The target was the protein with UniProt accession B1L550.

Target sequence: MRLPEELLERARDIHSEAPSHRIKLDRVGSFGLKVPVEFKGFLLLAEADVWVSLPEGRRGVDLSRQVEAIYELSNPPKDPFSLCREAAISLLEKLNYADSSGVSIRFDAPLQDGESLKYYGVEISSIASDEIINKIRVEILGMTACPCTAELIRAYKSSEIAATHTQRSLGILEVSTKAEHPDPDKLASIIERAMSSPLRTYTKRPDEGGLVIRSLSNARLAEDVVREMIHLFLEEFGHLPEDTHILAAVRSMESVHMHDIYAERSFSLDEIRKEISSH

Starting minibinder sequence: SEEEAERLADELRELAERLGYDEIEVTREGNRFTVEAERNGVRVRITVTRDGEEIRVTVEIEKDGKRIRFEYRFTSPEELEKALKEIERIIRLFLEEE

Structure prediction before any mutation:
């Protein structure tokens, strides 16, 4: 049922009124939207949030225009990073009372794994005002092998046993920058290369044996996984603005413990470079 | 090279022409190229700096007294082409009438 349009002439425009309490709001938006995206040839269903700031003198946000803005840009489906940045700018342009806007997009990214696929988590955001700040978080599982146990077993008499415990570990890289979003596959690769070995969707016995041998040959403390992630990140993304902020973390689901191990470092590019050059 | 610099300047001018700009100024200061243009109250400035393998693109758009600035940083010509296409789409958002 559609109501008569002439009612618009009689109804108050609630959104454009001043509120009784003149308090600005930081984020007013539509959250949990389903948006189609195209990522490296795959059509994916993503989840998006859109918002704008609301000045103290305006009562409400035209929420239908927020939803319209992102859906217009998402048809036909396109690269989620371009969509995220373009939608944030479009919101700010279309809702001119706002002094800032934001978009976040979440999806599982496919990654080639032999003859099959595996997936890793991606969340991106763009916050626009007189500048734009782009953030990406990548999470991917890898395998870690304990070097302390490996060394103890190696020292065991005769050294006939090469062993240590291995476990799944979740690697995290989060980047906030004024430049465009880094490529998530490169971030996922950095995480996997820092681990003892990647995890596979499936393996046959010869390949599984090789994976285990690789992990034993590349045993690393969770702390050193984080350090390696940082080293590899600087090699790949050292060209980003100096005030780019990074979080590198590992959560290891240790196979011999009832609890997880966690290591984390956050830094800006200028901060970490000064730290490294002082040694 | 001088030929690469001229090609970049031509690409920036062509971008502005595709958007309908007719008052386009392209300037060069060493490894830095700047396009400035205005149409229908929408002012744009695109600056491209090339330093070895590093390419930096800064975009400033102004409409109705409001300004937004954003940038790209990358190391390949393919990324530059992709960035310029995205910049074109963004500027077109400001030029469209509702």

All structures and effects on binding described here were computed, not measured.

## Trial 1: Leu12Phe

Leu12Phe, in the binder's first helix, decreased predicted affinity and was dropped. Neither side chain made steady contact with the target. Elsewhere, binder Ile68 gained packing against target Ile132, while binder Arg73 lost it against target Ala179, an exchange that did not clearly explain the decrease.

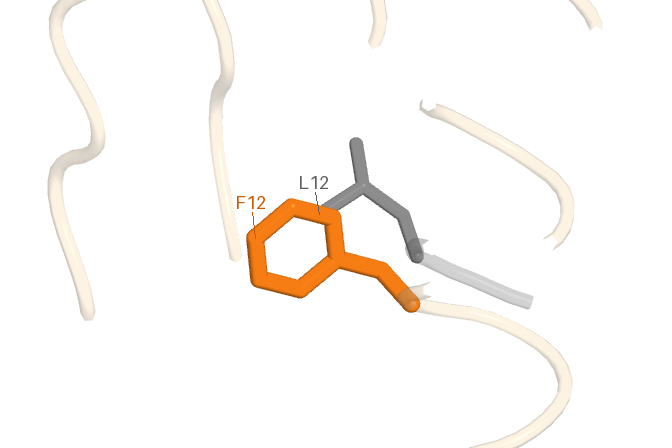
Leu12Phe, with the old side chain gray and the new one orange; target residues, otherwise blue, are too distant to appear. The close-ups each come from a single predicted structure, whose polar contacts are dashed; the description keeps to bonds found in a majority of the models.

## Trial 2: Ala5Leu, Leu12Phe, Glu79Lys, Ala83Ile

With Ala5Leu, Leu12Phe, Glu79Lys and Ala83Ile together, the design was predicted to bind more tightly and became the current lead. Only position 79, in the second helix, gained a steady contact: glutamate had none, whereas lysine formed a salt bridge with target Glu180. Reversing the charge near an acidic residue plausibly helped, although no mutation could be credited individually. Phe12 was carried along despite its result alone.

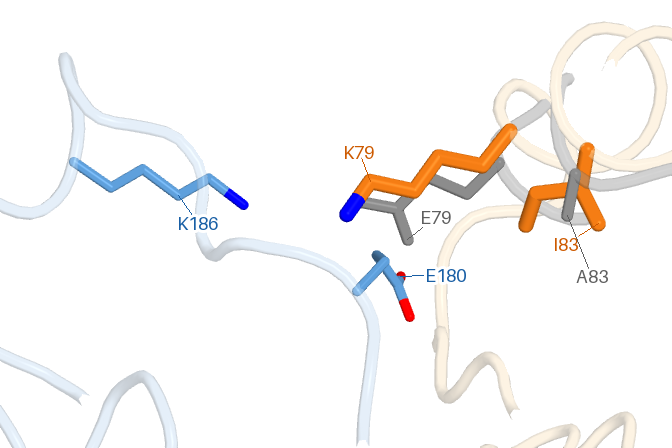
Glu79Lys and Ala83Ile with target Glu180 and Lys186.

## Trial 3: Leu5Ala, Val44Ile

The reversion Leu5Ala, paired with Val44Ile, was expected to reduce affinity slightly, so the current lead stood. Neither position 5 in the first helix nor position 44 in the third strand engaged the target before or after. A backbone hydrogen bond between binder Arg69 and target Ile132 disappeared, suggesting an indirect effect on the interface.

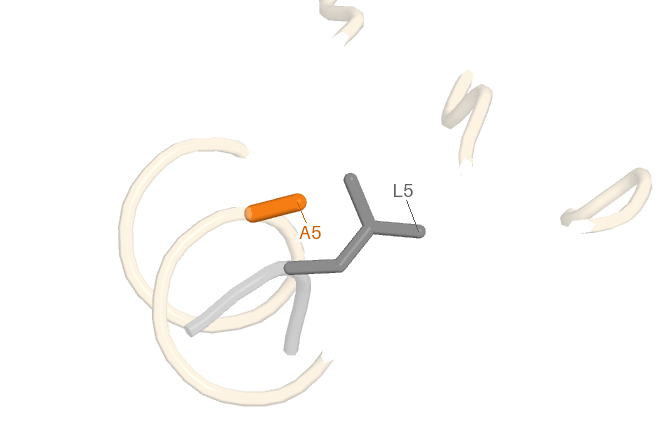
Leu5Ala, with no target residue near enough to show.

## Trial 4: Leu5Ala, Val42Ile, Leu95Ala

Predicted affinity decreased sharply when Leu5Ala was combined with Val42Ile in the third strand and Leu95Ala in the second helix, and the set was discarded. None of these positions contacted the target steadily, and the only loss was binder Glu71's packing against target Lys178. Shortening two leucines may have loosened the binder's own fold, but the contacts hardly accounted for so large a drop.

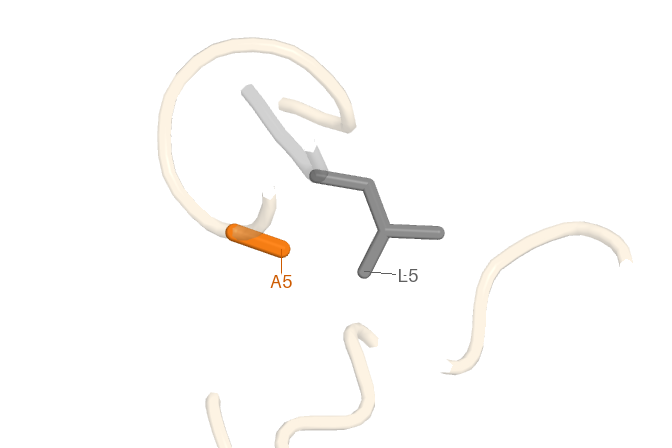
Leu5Ala in this variant, again without nearby target residues.

## Trial 5: Val44Ile, Lys66Arg, Glu71Leu, Arg73Val, Lys85Glu

Val44Ile, Lys66Arg, Glu71Leu, Arg73Val and Lys85Glu were jointly predicted to be slightly beneficial, and all entered the current lead. Positions 44 and 85 had no steady target contacts, while the others lay along the fifth strand, at the interface.

Arg66 kept the lysine's hydrogen bond to the backbone of target Asn96, also bonded to that of Ala98, and rested against Leu92. Arginine's broad guanidinium group is well suited to reaching several backbone carbonyls. Leu71 preserved the glutamate's packing against target Lys178 and Ala179 and its backbone pairing with Glu180, so a charge seemed unnecessary there. The shorter Val73 retained contact with target Ala179 and Glu180 but gave up His239 and Pro241. The small net gain could not be assigned to any one mutation.

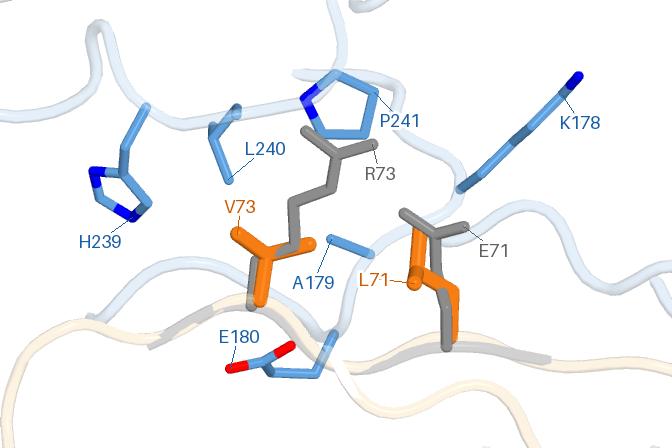
Arg73Val and Glu71Leu beside target Lys178 to Glu180 and His239 to Pro241.

## Trial 6: Asp51Asn, Leu71Met

Asp51Asn with Leu71Met left predicted affinity essentially unchanged, and neither was kept. Position 51, in the third strand, stayed out of the interface. Methionine reproduced leucine's contacts with target Lys178, Ala179 and Glu180, consistent with either hydrophobic side chain fitting. Elsewhere, binder Arg66 gained a hydrogen bond to the backbone of target Leu92, but binder Val73 lost its packing against target Ala179, and binder Lys79 approached the like-charged target Lys186.

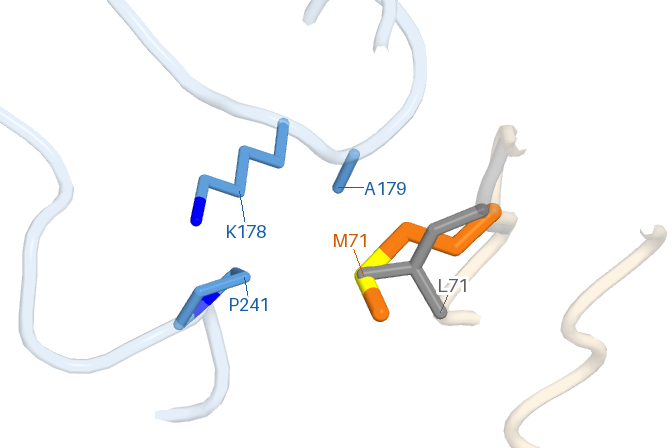
Leu71Met with target Lys178, Ala179 and Pro241.

## Trial 7: Glu60Thr, Ile83Tyr, Arg92Lys

The variant carrying Glu60Thr, Ile83Tyr and Arg92Lys was predicted to bind far worse and was rejected. In the current lead, Glu60 in the fourth strand and Arg92 in the second helix had no steady target partners, and Ile83 only grazed target Glu180. The mutant could not be placed reliably on the target, so its contacts offered no explanation.

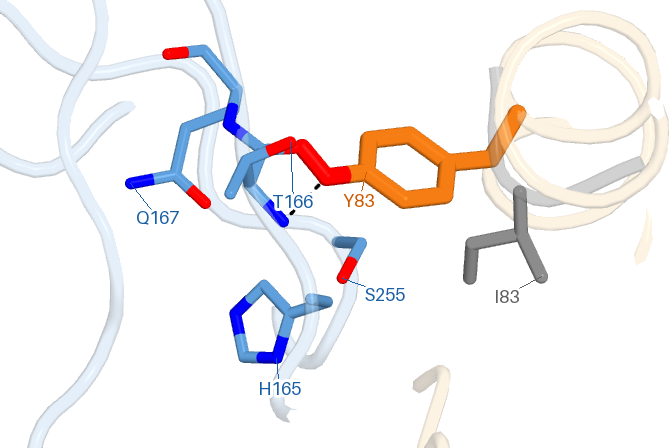
Ile83Tyr, with the old binder overlaid on the new pose, near target His165, Thr166, Gln167 and Ser255.

## Trial 8: Thr75Asp, Glu85Lys

Thr75Asp in a loop and the reversion Glu85Lys in the second helix were together predicted to be neutral, leaving the current lead in place. Both altered charge at positions without steady target contacts, which probably explained the tolerance. Binder Arg66 again picked up a hydrogen bond to the backbone of target Leu92.

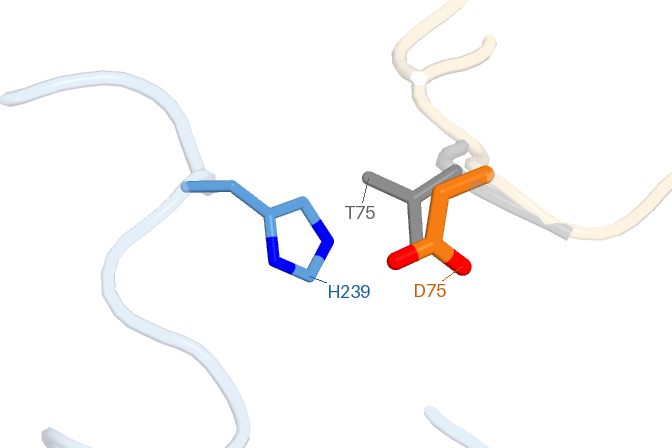
Thr75Asp and target His239.

## Trial 9: Glu85Lys, Phe94Trp

Pairing Glu85Lys with Phe94Trp gave a design predicted to bind more weakly, which was not retained. Tryptophan, in the second helix, lay against target Ile89 and Glu93 as phenylalanine had, but neighboring binder Leu93 lost contact with target Ser90. New contacts from binder Arg66 to target Leu92 and Asn96, and from binder Lys82 to target Asp79, apparently did not compensate. Since Glu85Lys had been tolerated in trial 8, the bulkier ring was the likelier cause, perhaps by disturbing the fit between the helices.

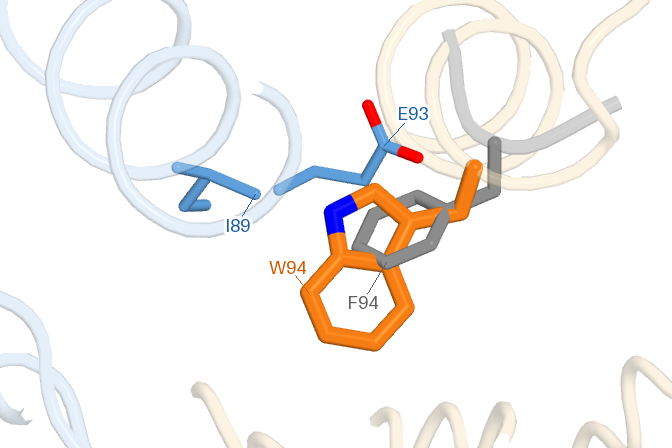
Phe94Trp against target Ile89 and Glu93.

## Trial 10: Val57Ile, Leu71Met, Glu98Arg

Predicted affinity increased with Val57Ile, Leu71Met and Glu98Arg, making this variant the current lead. At the binder's C-terminus, where glutamate had no steady partner, Arg98 formed a salt bridge with target Glu93. Met71 kept target Lys178 and Glu180 while trading Ala179 for Pro241, and binder Arg66 bonded to the backbone of target Leu92. Position 57, in the fourth strand, remained outside the interface. Because Leu71Met had been part of a neutral pair, the salt bridge was an attractive explanation, though it was not tested alone.

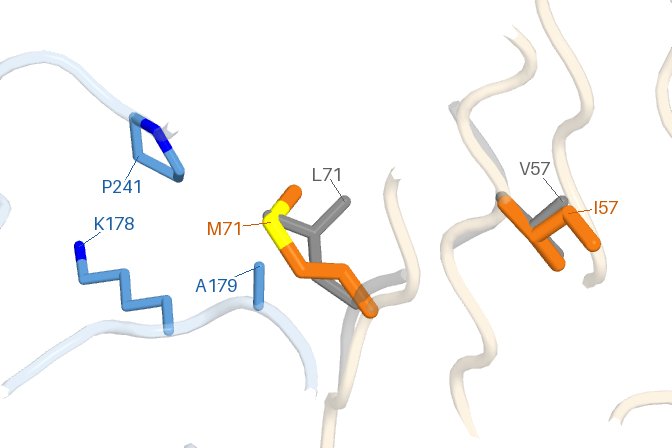
Leu71Met and Val57Ile, shown with target Lys178, Ala179 and Pro241.

## Trial 11: Glu60Thr

On its own, Glu60Thr made no appreciable difference to predicted affinity and was not adopted. Neither residue engaged the target. Binder Arg67 and Arg69 gained salt bridges with target Asp130 and Glu131, respectively, showing that extra modelled contacts need not improve a prediction.

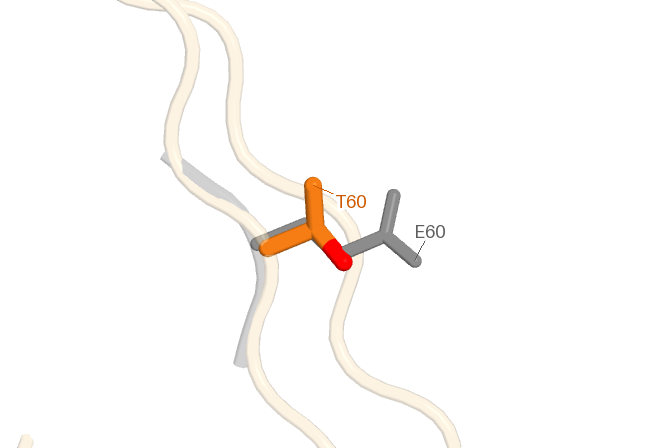
Glu60Thr, with no target residue close enough to draw.

## Trial 12: Thr47Glu, Asp51Asn

With Thr47Glu and Asp51Asn, the design was expected to bind about as well as the current lead, which stayed unchanged. Both third-strand positions lacked steady target contacts before and after, and the interface was unaltered.

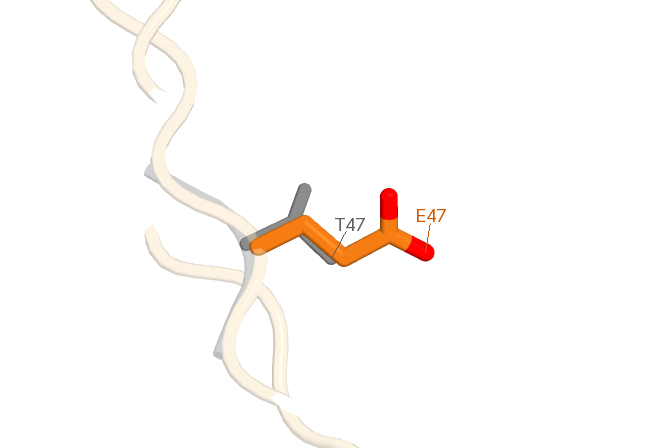
Thr47Glu, without any target residue in range.

## Trial 13: Ile83Tyr

Ile83Tyr alone was predicted to be neutral and was left out. The larger side chain reached target Glu180, which isoleucine had not steadily contacted. Meanwhile, binder Arg89 lost packing against target Glu86, and binder Lys82 came near the similarly charged target Arg85. With Glu60Thr also tolerated, trial 7's result may have reflected Arg92Lys, the combination or the earlier background.

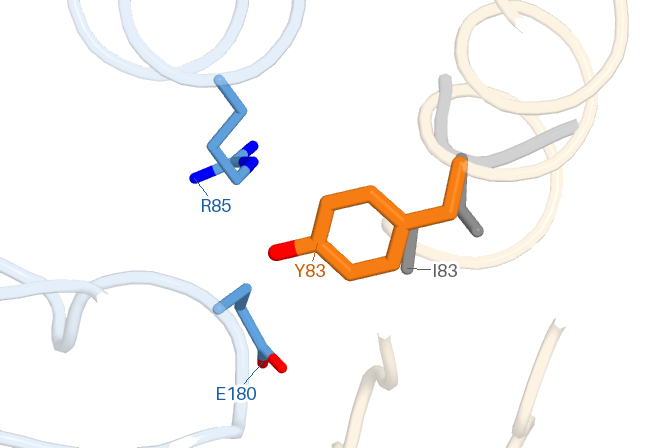
Ile83Tyr with target Arg85 and Glu180.

## Trial 14: Ile68Leu

Ile68Leu, in the fifth strand, was predicted to be strongly deleterious and was discarded. Isoleucine had nestled against target Ile89 and Ile132, whereas the leucine variant yielded no trustworthy binding arrangement. Isoleucine branches closer to the backbone and favors strands, so either packing shape or strand geometry may have mattered.

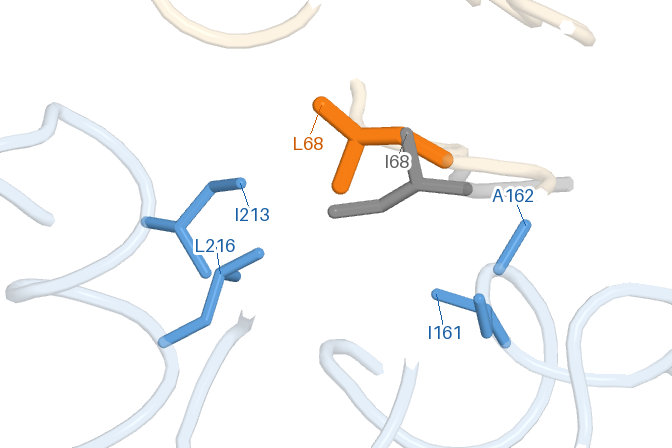
Ile68Leu, with the old binder superposed on the new pose, near target Ile161, Ala162, Ile213 and Leu216.

## Final design and what the predictions favored

The best design came from trial 10 and was predicted to bind far better than the start, with a confidently modelled interface. It carried Ala5Leu, Leu12Phe, Val44Ile, Val57Ile, Lys66Arg, Glu71Met, Arg73Val, Glu79Lys, Ala83Ile, Lys85Glu and Glu98Arg.

Final sequence: SEEELERLADEFRELAERLGYDEIEVTREGNRFTVEAERNGVRIRITVTRDGEEIRITVEIEKDGRRIRFMYVFTSPEKLEKILEEIERIIRLFLEER

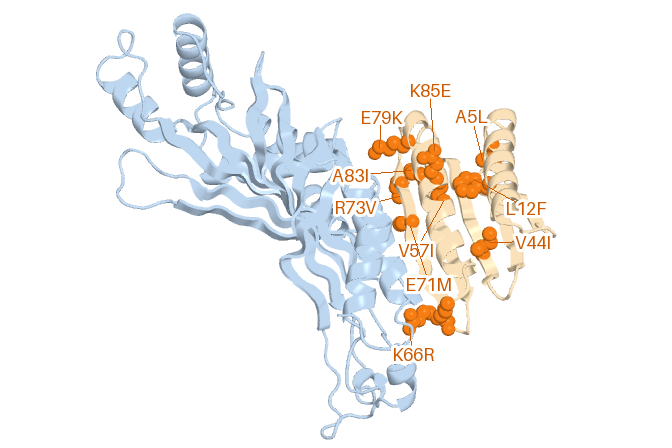
The final complex, with the target pale blue, the binder pale orange and side chains that differ from the start as orange spheres.

The predictions favored a fifth strand that hydrogen-bonded through its backbone, from Arg69 to target Asp130 and Ile132, and from positions 71 and 73 to target Glu180. Hydrophobic side chains suited 71 and 73, and arginine at 66 reached the target's backbone. Binder Ile68, Phe70, Ile90 and Phe94 formed a hydrophobic cluster around target Ile89, with binder Leu93 against target Ser90.

Complementary charges bordered this cluster: binder Lys63 and Arg98 met target Glu93, binder Glu86 met target Arg85, and binder Arg89 met target Glu86. Binder Lys79's salt bridge was absent from the final model, and many retained contacts were never probed by mutation.

The predictions argued against leucine at 68 and probably tryptophan at 94. They also suggested caution in shortening binder Leu5 and Leu95, even though neither steadily touched the target.